The target is a histidine triad (HIT) family protein: MFARADCVFCAIEAGDAPAKIVARWLDAIAFTPLNPVTPGHTLVIPRVHVPDAVTDPAVTAATMHRAAGFAHEAFDHCNLITSVGEPATQTVFHLHIHVVPRTAGDGLLLPWTPQHAARYLTQD

The starting nanobody, numbered sequentially along its chain, is: QVQLVESGGGLVQAGGSLRLSCAASGRTSSLLAMGWFRQAQGKEREFVATIELLEDTTYYTNSVKGRFTISRDDATNTVYLQMNSLKPEDTAIYYCAAAVYWKNDDYSDPDEYHYWGQGTQVTVSS

Predicted structure:
Amino acid sequence: MFARADCVFCAIEAGDAPAKIVARWLDAIAFTPLNPVTPGHTLVIPRVHVPDAVTDPAVTAATMHRAAGFAHEAFDHCNLITSVGEPATQTVFHLHIHVVPRTAGDGLLLPWTPQHAARYLTQD
Amino acid sequence: QVQLVESGGGLVQAGGSLRLSCAASGRTSSLLAMGWFRQAQGKEREFVATIELLEDTTYYTNSVKGRFTISRDDATNTVYLQMNSLKPEDTAIYYCAAAVYWKNDDYSDPDEYHYWGQGTQVTVSS
């Protein structure tokens, strides 16, 4: 896969758009997202353009390998998250893995976090 | 964590050869690079050589090019420094170092490396 001219992550990889780069590998880079959700929230992307985690599993495996190594060095606790498609909240179609540092009581919700209580209250 | 253990240091005559080894253990699969630094008495730690483990790309400080060769054995997680044509100015403690990623693509900066060995003494007599 070659770089895409209309991809903001390709532009960041090429040095053509600004980003705070925090880690570099031959096959990947890591940078701070524009709106971090926790201190240290990091995006890890392959340098090659693939749209998501399911299109090229070999690239995904290599990218996750880098993300795991970075996360182990940087944080005691984190989520490693990638989303495939707009219904899963993907908005940039260049594979990216969120490294989301976590602390007890930080309030960040996941799919299995209890979050239905308000719905039941309105039914009564 | 990663642990690095150097071996192979010693006393050698000028013009001689020595081979250093650095055995890595622990979570070695995440390593990007392994390399060698040295520190002479009363001096700052200086870069000697590094190998990037994905494609075996090697880098050397200018004073050792053509005399030192860095190599690795992936089966044993060991990196070697073959030192030929040794000079008295090569006398130093040699440290093995390993990086998981680069902050600034500066393989010669000690602050880029996450793990360090205890060091092995190399003494080159005239």

Each effect reported here comes from a modelled interface, so structures and outcomes alike are computed, not measured.

## Round 1: Two prolines

Binder L54, in CDR2, packs against target L26, while Y115, in CDR3, touches and hydrogen-bonds to target E73. How would L54->P + Y115->P change engagement?

Prediction: It weakens sharply, with no reliable pose. Proline restricts the backbone and cannot supply tyrosine's hydrogen bond, so either change could be responsible.

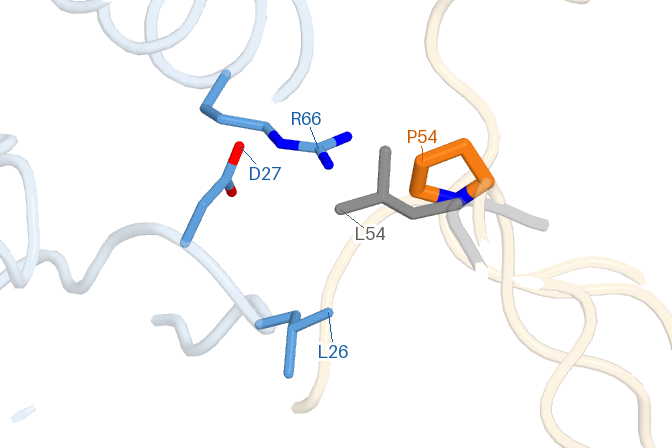
L54->P overlaid on the earlier pose near target L26 and R66, with the old side chain gray, the new one orange and target residues blue. Here and below, any dashes link polar atoms that lie close in one sampled model; some don't hold up in repeat predictions, and the text doesn't count them.

## Round 2: Arginine at 101

Binder Y101, in CDR3, lies against target A23, W25, F70 and E73, where a strand meets a helix. Is Y101->R worse at binding than the current lead, still the starting design?

Prediction: Yes, far worse, and the model cannot place it confidently. A flexible, charged side chain probably suits this largely hydrophobic patch poorly.

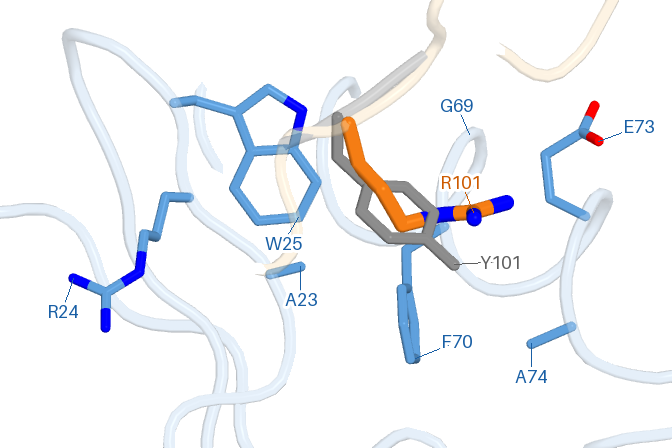
Y101->R overlaid on the earlier pose beside target A23, W25, F70 and E73.

## Round 3: Four less polar residues

Binder E52, in CDR2, has no steady target contact. Y101 occupies its patch, and W102 and K103 make backbone hydrogen bonds to target R24. Will E52->V + Y101->F + W102->L + K103->V let the binder engage more strongly?

Prediction: Yes, more strongly, and this becomes the current lead. V52 reaches target L26 while binder L54 loses that contact. F101 keeps tyrosine's partners, and both backbone bonds survive. The greasier surface may help, but no single change can take the credit.

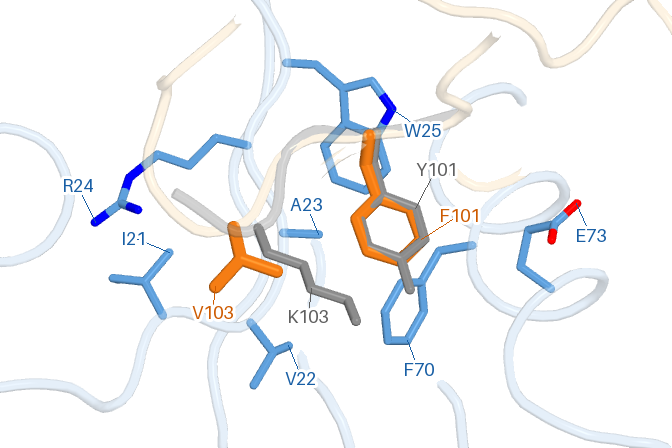
Y101->F and K103->V beside target A23, R24, W25 and F70.

## Round 4: Bulk in two loops

Binder S29, in CDR1, makes a backbone hydrogen bond to target H65, as L102 does to target R24. Say we engineer in S29->R + L102->F: gain, loss or no real change?

Prediction: A large loss, with no convincing pose. Position 102 has already held a bulky tryptophan, so suspicion leans toward arginine crowding the target helix, though neither change is isolated.

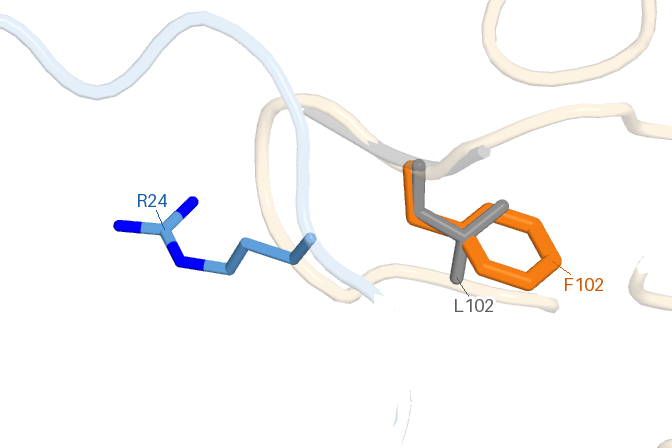
L102->F overlaid on the earlier pose next to target R24.

## Round 5: A shorter acid

Binder E55, in CDR2, rests on target L26. Suppose you are weighing an order for E55->D: does it bind better or worse than the current lead?

Prediction: Better, and the change is kept. D55 still touches target L26, and binder L54 regains its contact there. The same charge on a shorter side chain may let the loop settle closer.

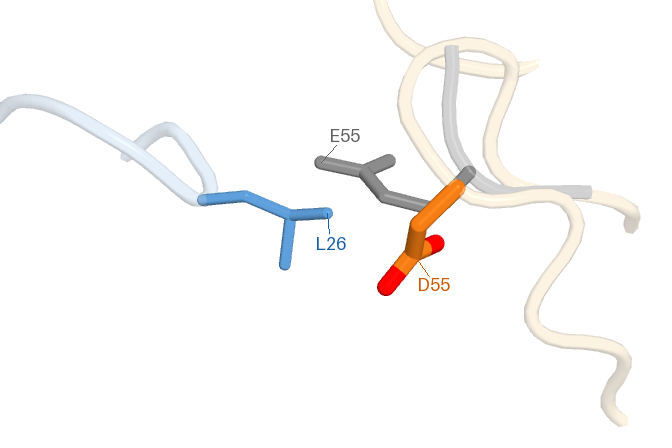
E55->D next to target L26.

## Round 6: Proline at 101

Binder F101 sits against target A23, W25, F70 and E73. What does F101->P do to the strength of the complex?

Prediction: It weakens it greatly, leaving no dependable pose. Proline probably covers too little of the patch and may distort the backbone running along the target strand.

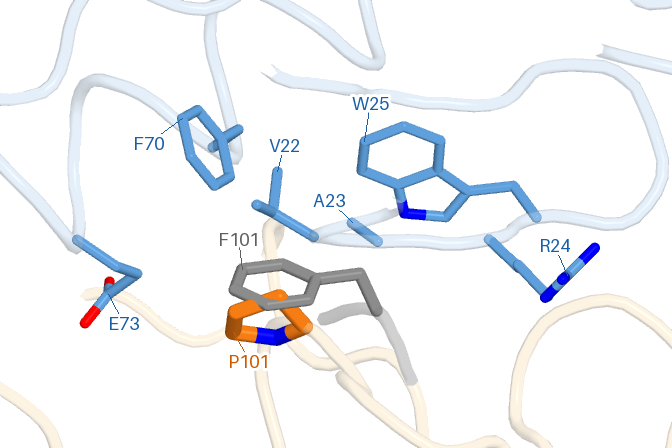
F101->P beside target A23, W25, F70 and E73.

## Round 7: Across CDR1 and CDR3

Binder R27, in CDR1, touches target H72, F101 fills its patch, D105 forms a salt bridge with target R24, and Y115 bonds to target E73. How would R27->Q + F101->S + D105->M + Y115->F alter engagement?

Prediction: It falls steeply, and the placement is uncertain. The ring at 101, the charge at 105 and the hydroxyl at 115 vanish together, so blame cannot be divided.

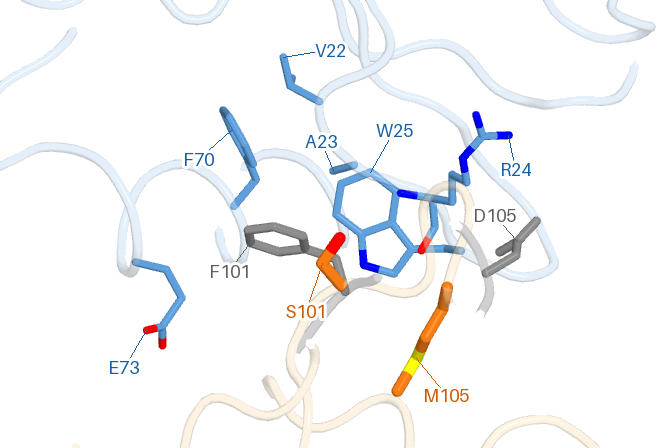
F101->S and D105->M overlaid on the earlier pose near target R24, W25 and F70.

## Round 8: Alanine and methionine

Binder L54 leans on target L26, and Y115 hydrogen-bonds to target E73. Is L54->A + Y115->M a worse binder than the current lead?

Prediction: Yes, much worse, with no trustworthy pose. Alanine offers less packing surface and methionine cannot replace the hydroxyl's bond, and either might matter.

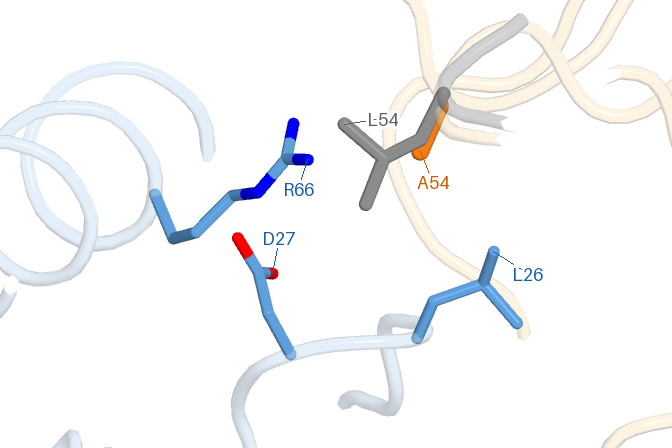
L54->A overlaid on the earlier pose near target L26 and R66.

## Round 9: Aspartate and tryptophan

Binder L54 contacts target L26, and L102 pairs backbone to backbone with target R24. Will L54->D + L102->W make the binder engage more strongly?

Prediction: Yes, and both changes enter the current lead. D54 keeps the L26 contact and adds a salt bridge to target R66. W102 retains the backbone bond, although binder D105 loses its salt bridge to R24. The new charge pair is a plausible cause, but the restored tryptophan may contribute.

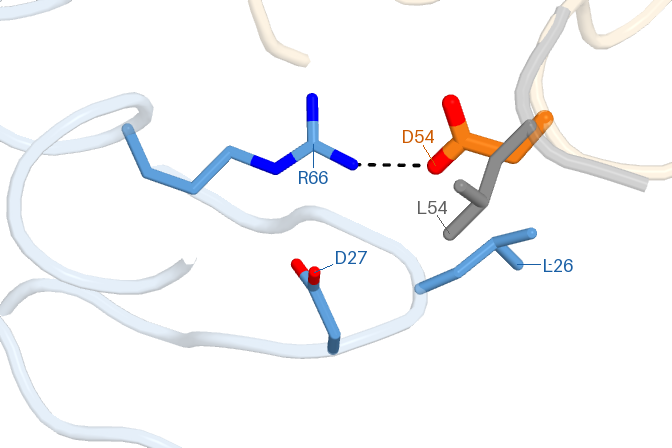
L54->D beside target L26 and R66.

## Round 10: Phenylalanine and valine

Binder D54 touches target L26 and R66, while W102 bonds to the backbone of target R24. Say we introduce D54->F + W102->V: gain, loss or little change?

Prediction: A heavy loss, and no clear pose emerges. Phenylalanine cannot form the salt bridge, but earlier leads managed without it, so the ring's bulk or the valine may also be involved.

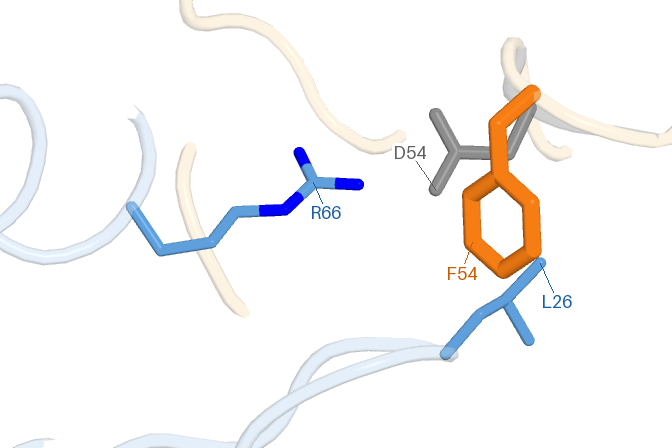
D54->F overlaid on the earlier pose beside target L26 and R66.

## Round 11: Leucine at 101

Binder F101 contacts target W25 and F70, along with A23 and E73. If you ordered F101->L, would it bind better or worse than the current lead?

Prediction: Far worse, without a credible pose. Leucine is hydrophobic too, which suggests that the patch needs the breadth of a flat ring.

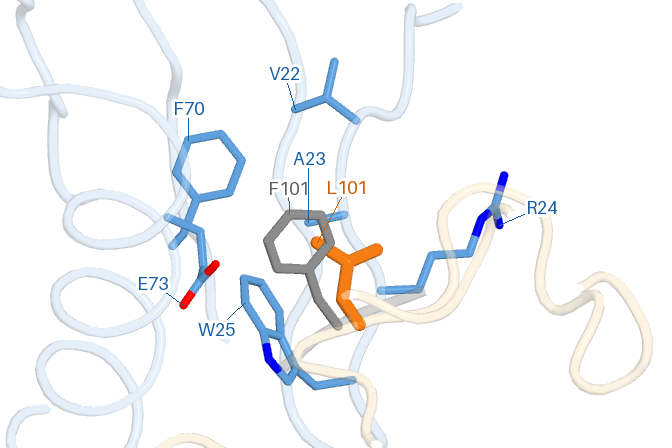
F101->L overlaid on the earlier pose beside target A23, W25 and F70.

## Round 12: Rings in CDR1

Binder R27 packs against and hydrogen-bonds to target H72, while S30 only grazes target H65 and G69. What does R27->H + S30->Y do to the complex's strength?

Prediction: Nothing notable, so the current lead stays. H27 keeps both interactions, Y30 lies along target A68, G69 and H72, and binder H114 gains contact with target E73. The contacts do not explain why this extra packing brings no benefit.

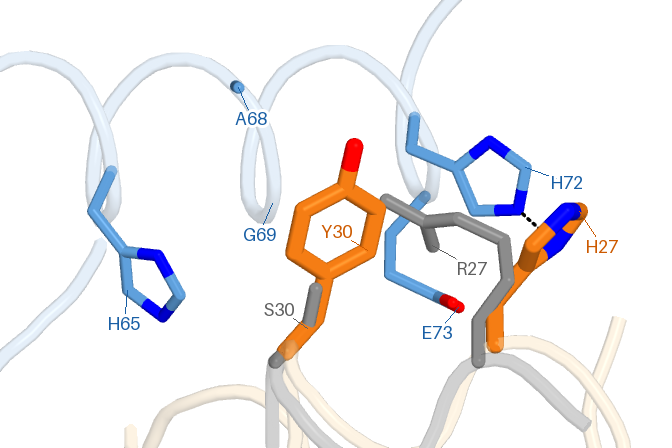
S30->Y and R27->H beside target A68, G69 and H72.

## Round 13: Tryptophan at 101, with company

Binder R27 bonds to target H72, F101 occupies its patch, N104 brushes target R24, and Y115 bonds to target E73. How would R27->K + F101->W + N104->A + Y115->R affect engagement?

Prediction: It weakens considerably. W101 keeps the patch contacts and adds a hydrogen bond to target V22's backbone. R115 forms a salt bridge with target E73, which binder H114 now packs against, and A104 stays marginal. However, K27 lacks the H72 hydrogen bond, and binder V100 loses target G69. The larger ring may shift the loop, though no change is isolated.

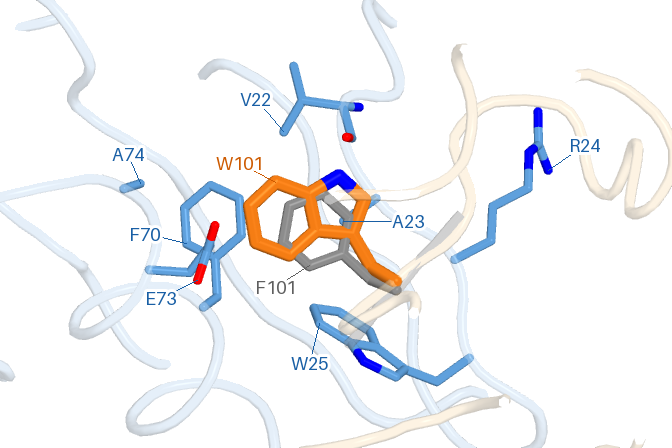
F101->W beside target V22, A23, W25 and F70.

## Round 14: Valine at 101

Binder F101 spans target A23, W25, F70 and E73. Is F101->V worse at binding than the current lead?

Prediction: Yes, by a wide margin, and its position is unresolved. Valine, smaller even than leucine, probably cannot reach from strand to helix.

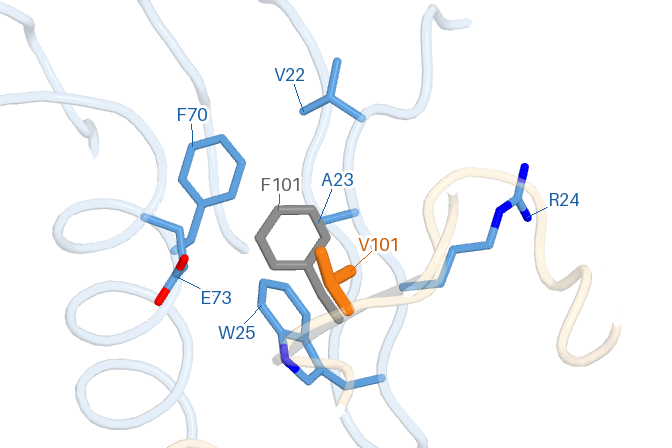
F101->V overlaid on the earlier pose beside target A23, W25 and F70.

## Round 15: All three loops

Binder R27 bonds to target H72, and V52 touches target L26. S30 lightly contacts target H65 and G69, as H114 does target E73. Will R27->Q + S30->L + V52->F + H114->R give stronger engagement?

Prediction: No, weaker. Q27 preserves the H72 interactions, L30 packs there too, and binder R114 and D105 form salt bridges with target E73 and R24 respectively. F52, however, loses steady contact with the target. A poor fit beside L26 might outweigh those additions.

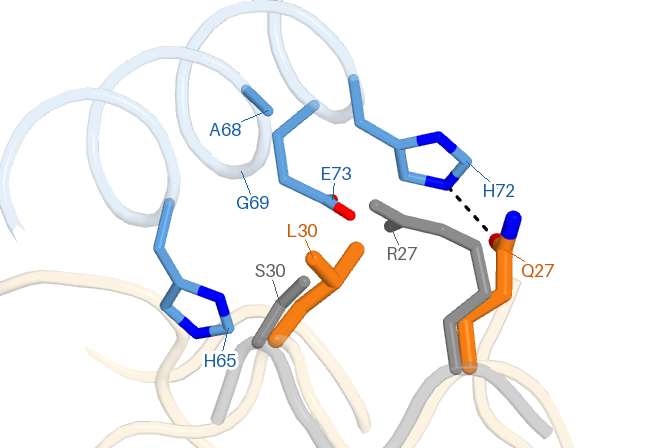
R27->Q and S30->L beside target G69 and H72.

## Round 16: Around the helix and strand

Binder S29 bonds to target H65, L32 packs on target W25, and Y115 bonds to target E73. V100 makes a backbone bond to W25 and touches target G69 and E73. Say we build S29->R + L32->I + V100->K + Y115->H: gain, loss or neither?

Prediction: A large loss, with no settled pose. Lysine may be too long for the space against G69, and S29->R also featured in round 4's loss, but the cause remains open.

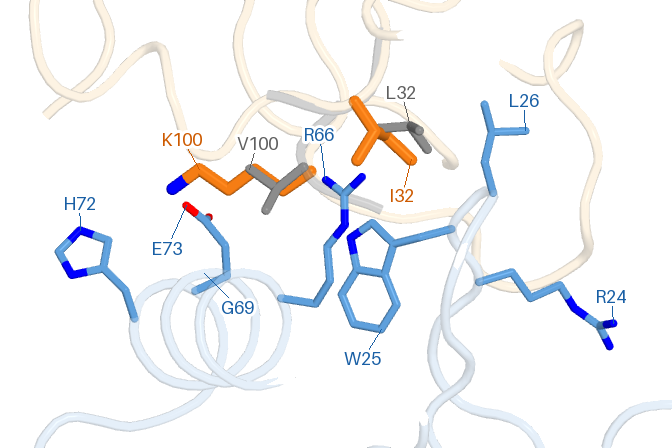
V100->K and L32->I overlaid on the earlier pose near target W25, G69 and E73.

## Round 17: The middle of CDR3

Binder V100 and W102 make backbone bonds to target W25 and R24, F101 fills the patch, and N104 skims R24. Would an order of V100->L + F101->Q + W102->D + N104->Q bring a better or worse binder?

Prediction: A much worse one, which the model cannot position reliably. Losing the ring at 101 could suffice, judging by the single changes there.

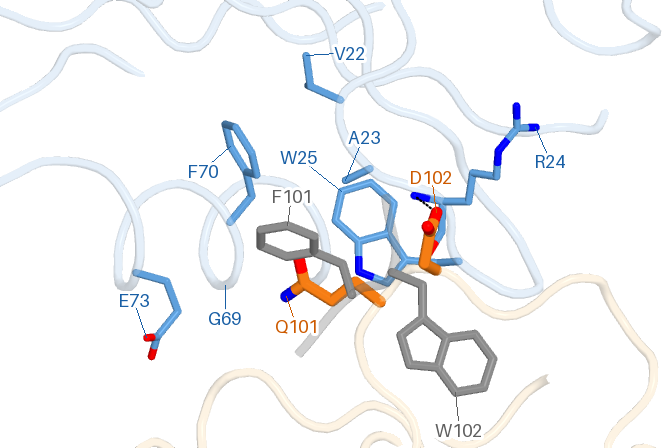
F101->Q and W102->D beside target R24, W25 and F70.

## Round 18: Methionine and glutamate

Binder F101 touches target A23, W25, F70 and E73, and D105 rests on target R24. What does F101->M + D105->E do to the strength of the complex?

Prediction: It weakens it greatly. Yet M101 touches the same residues, and E105 keeps R24 while adding a salt bridge to target R47. The contacts alone do not explain the drop, though methionine may fit less snugly than a rigid ring.

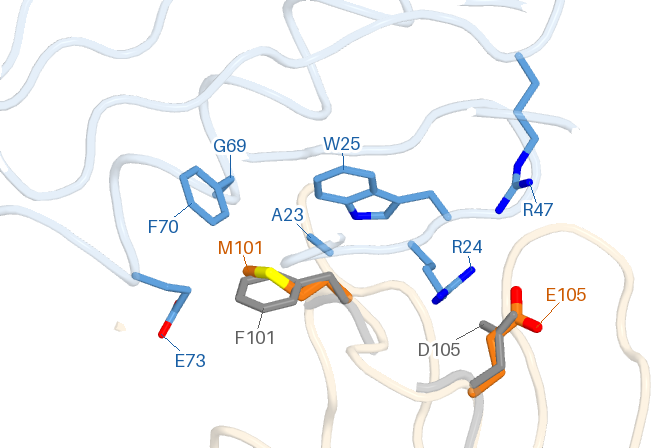
F101->M and D105->E near target R24, W25, R47 and F70.

## What this target wants

The best design comes from round 9 and carries E52->V + L54->D + E55->D + Y101->F + K103->V. It has a confidently modelled interface and is predicted to bind far better than the start.

Its sequence is: QVQLVESGGGLVQAGGSLRLSCAASGRTSSLLAMGWFRQAQGKEREFVATIVLDDDTTYYTNSVKGRFTISRDDATNTVYLQMNSLKPEDTAIYYCAAAVFWVNDDYSDPDEYHYWGQGTQVTVSS

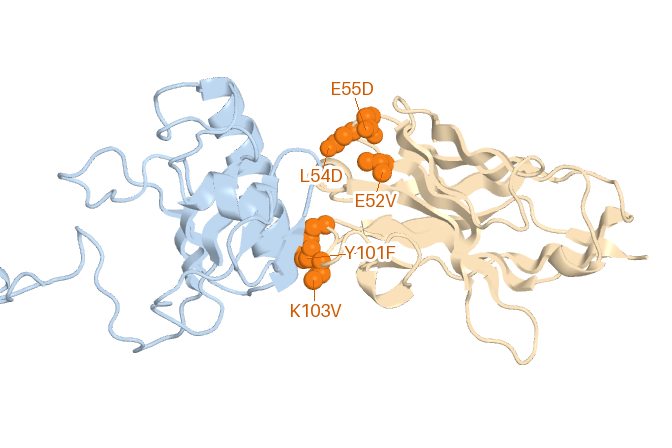
The final complex, with the target pale blue, the binder pale orange and side chains that differ from the start as orange spheres.

Above all, the predictions favor phenylalanine or tyrosine at binder 101, against target A23, W25, F70 and E73. Arginine, proline, leucine and valine each cause a large predicted loss there on their own. Around that ring, binder V100, W102 and V103 hold target W25 and R24 through backbone hydrogen bonds, with leucine also tolerated at 102. Binder L32 and D105 add packing on the same two residues.

In CDR2, the predictions favor compact side chains around target L26: valine at 52 and aspartates at 54 and 55, with D54 reaching target R66. Along the target helix, they favor keeping binder S29 at H65, a hydrogen-bonding residue at 27 for H72, and Y115 at E73. Every variant replacing S29 or Y115 fares much worse, although always with other changes present.

Avoid giving up the ring at 101, and be wary of prolines or extra bulk at 29, 52 and 100. New contacts are not enough, since several variants add packing or salt bridges with no gain in predicted binding.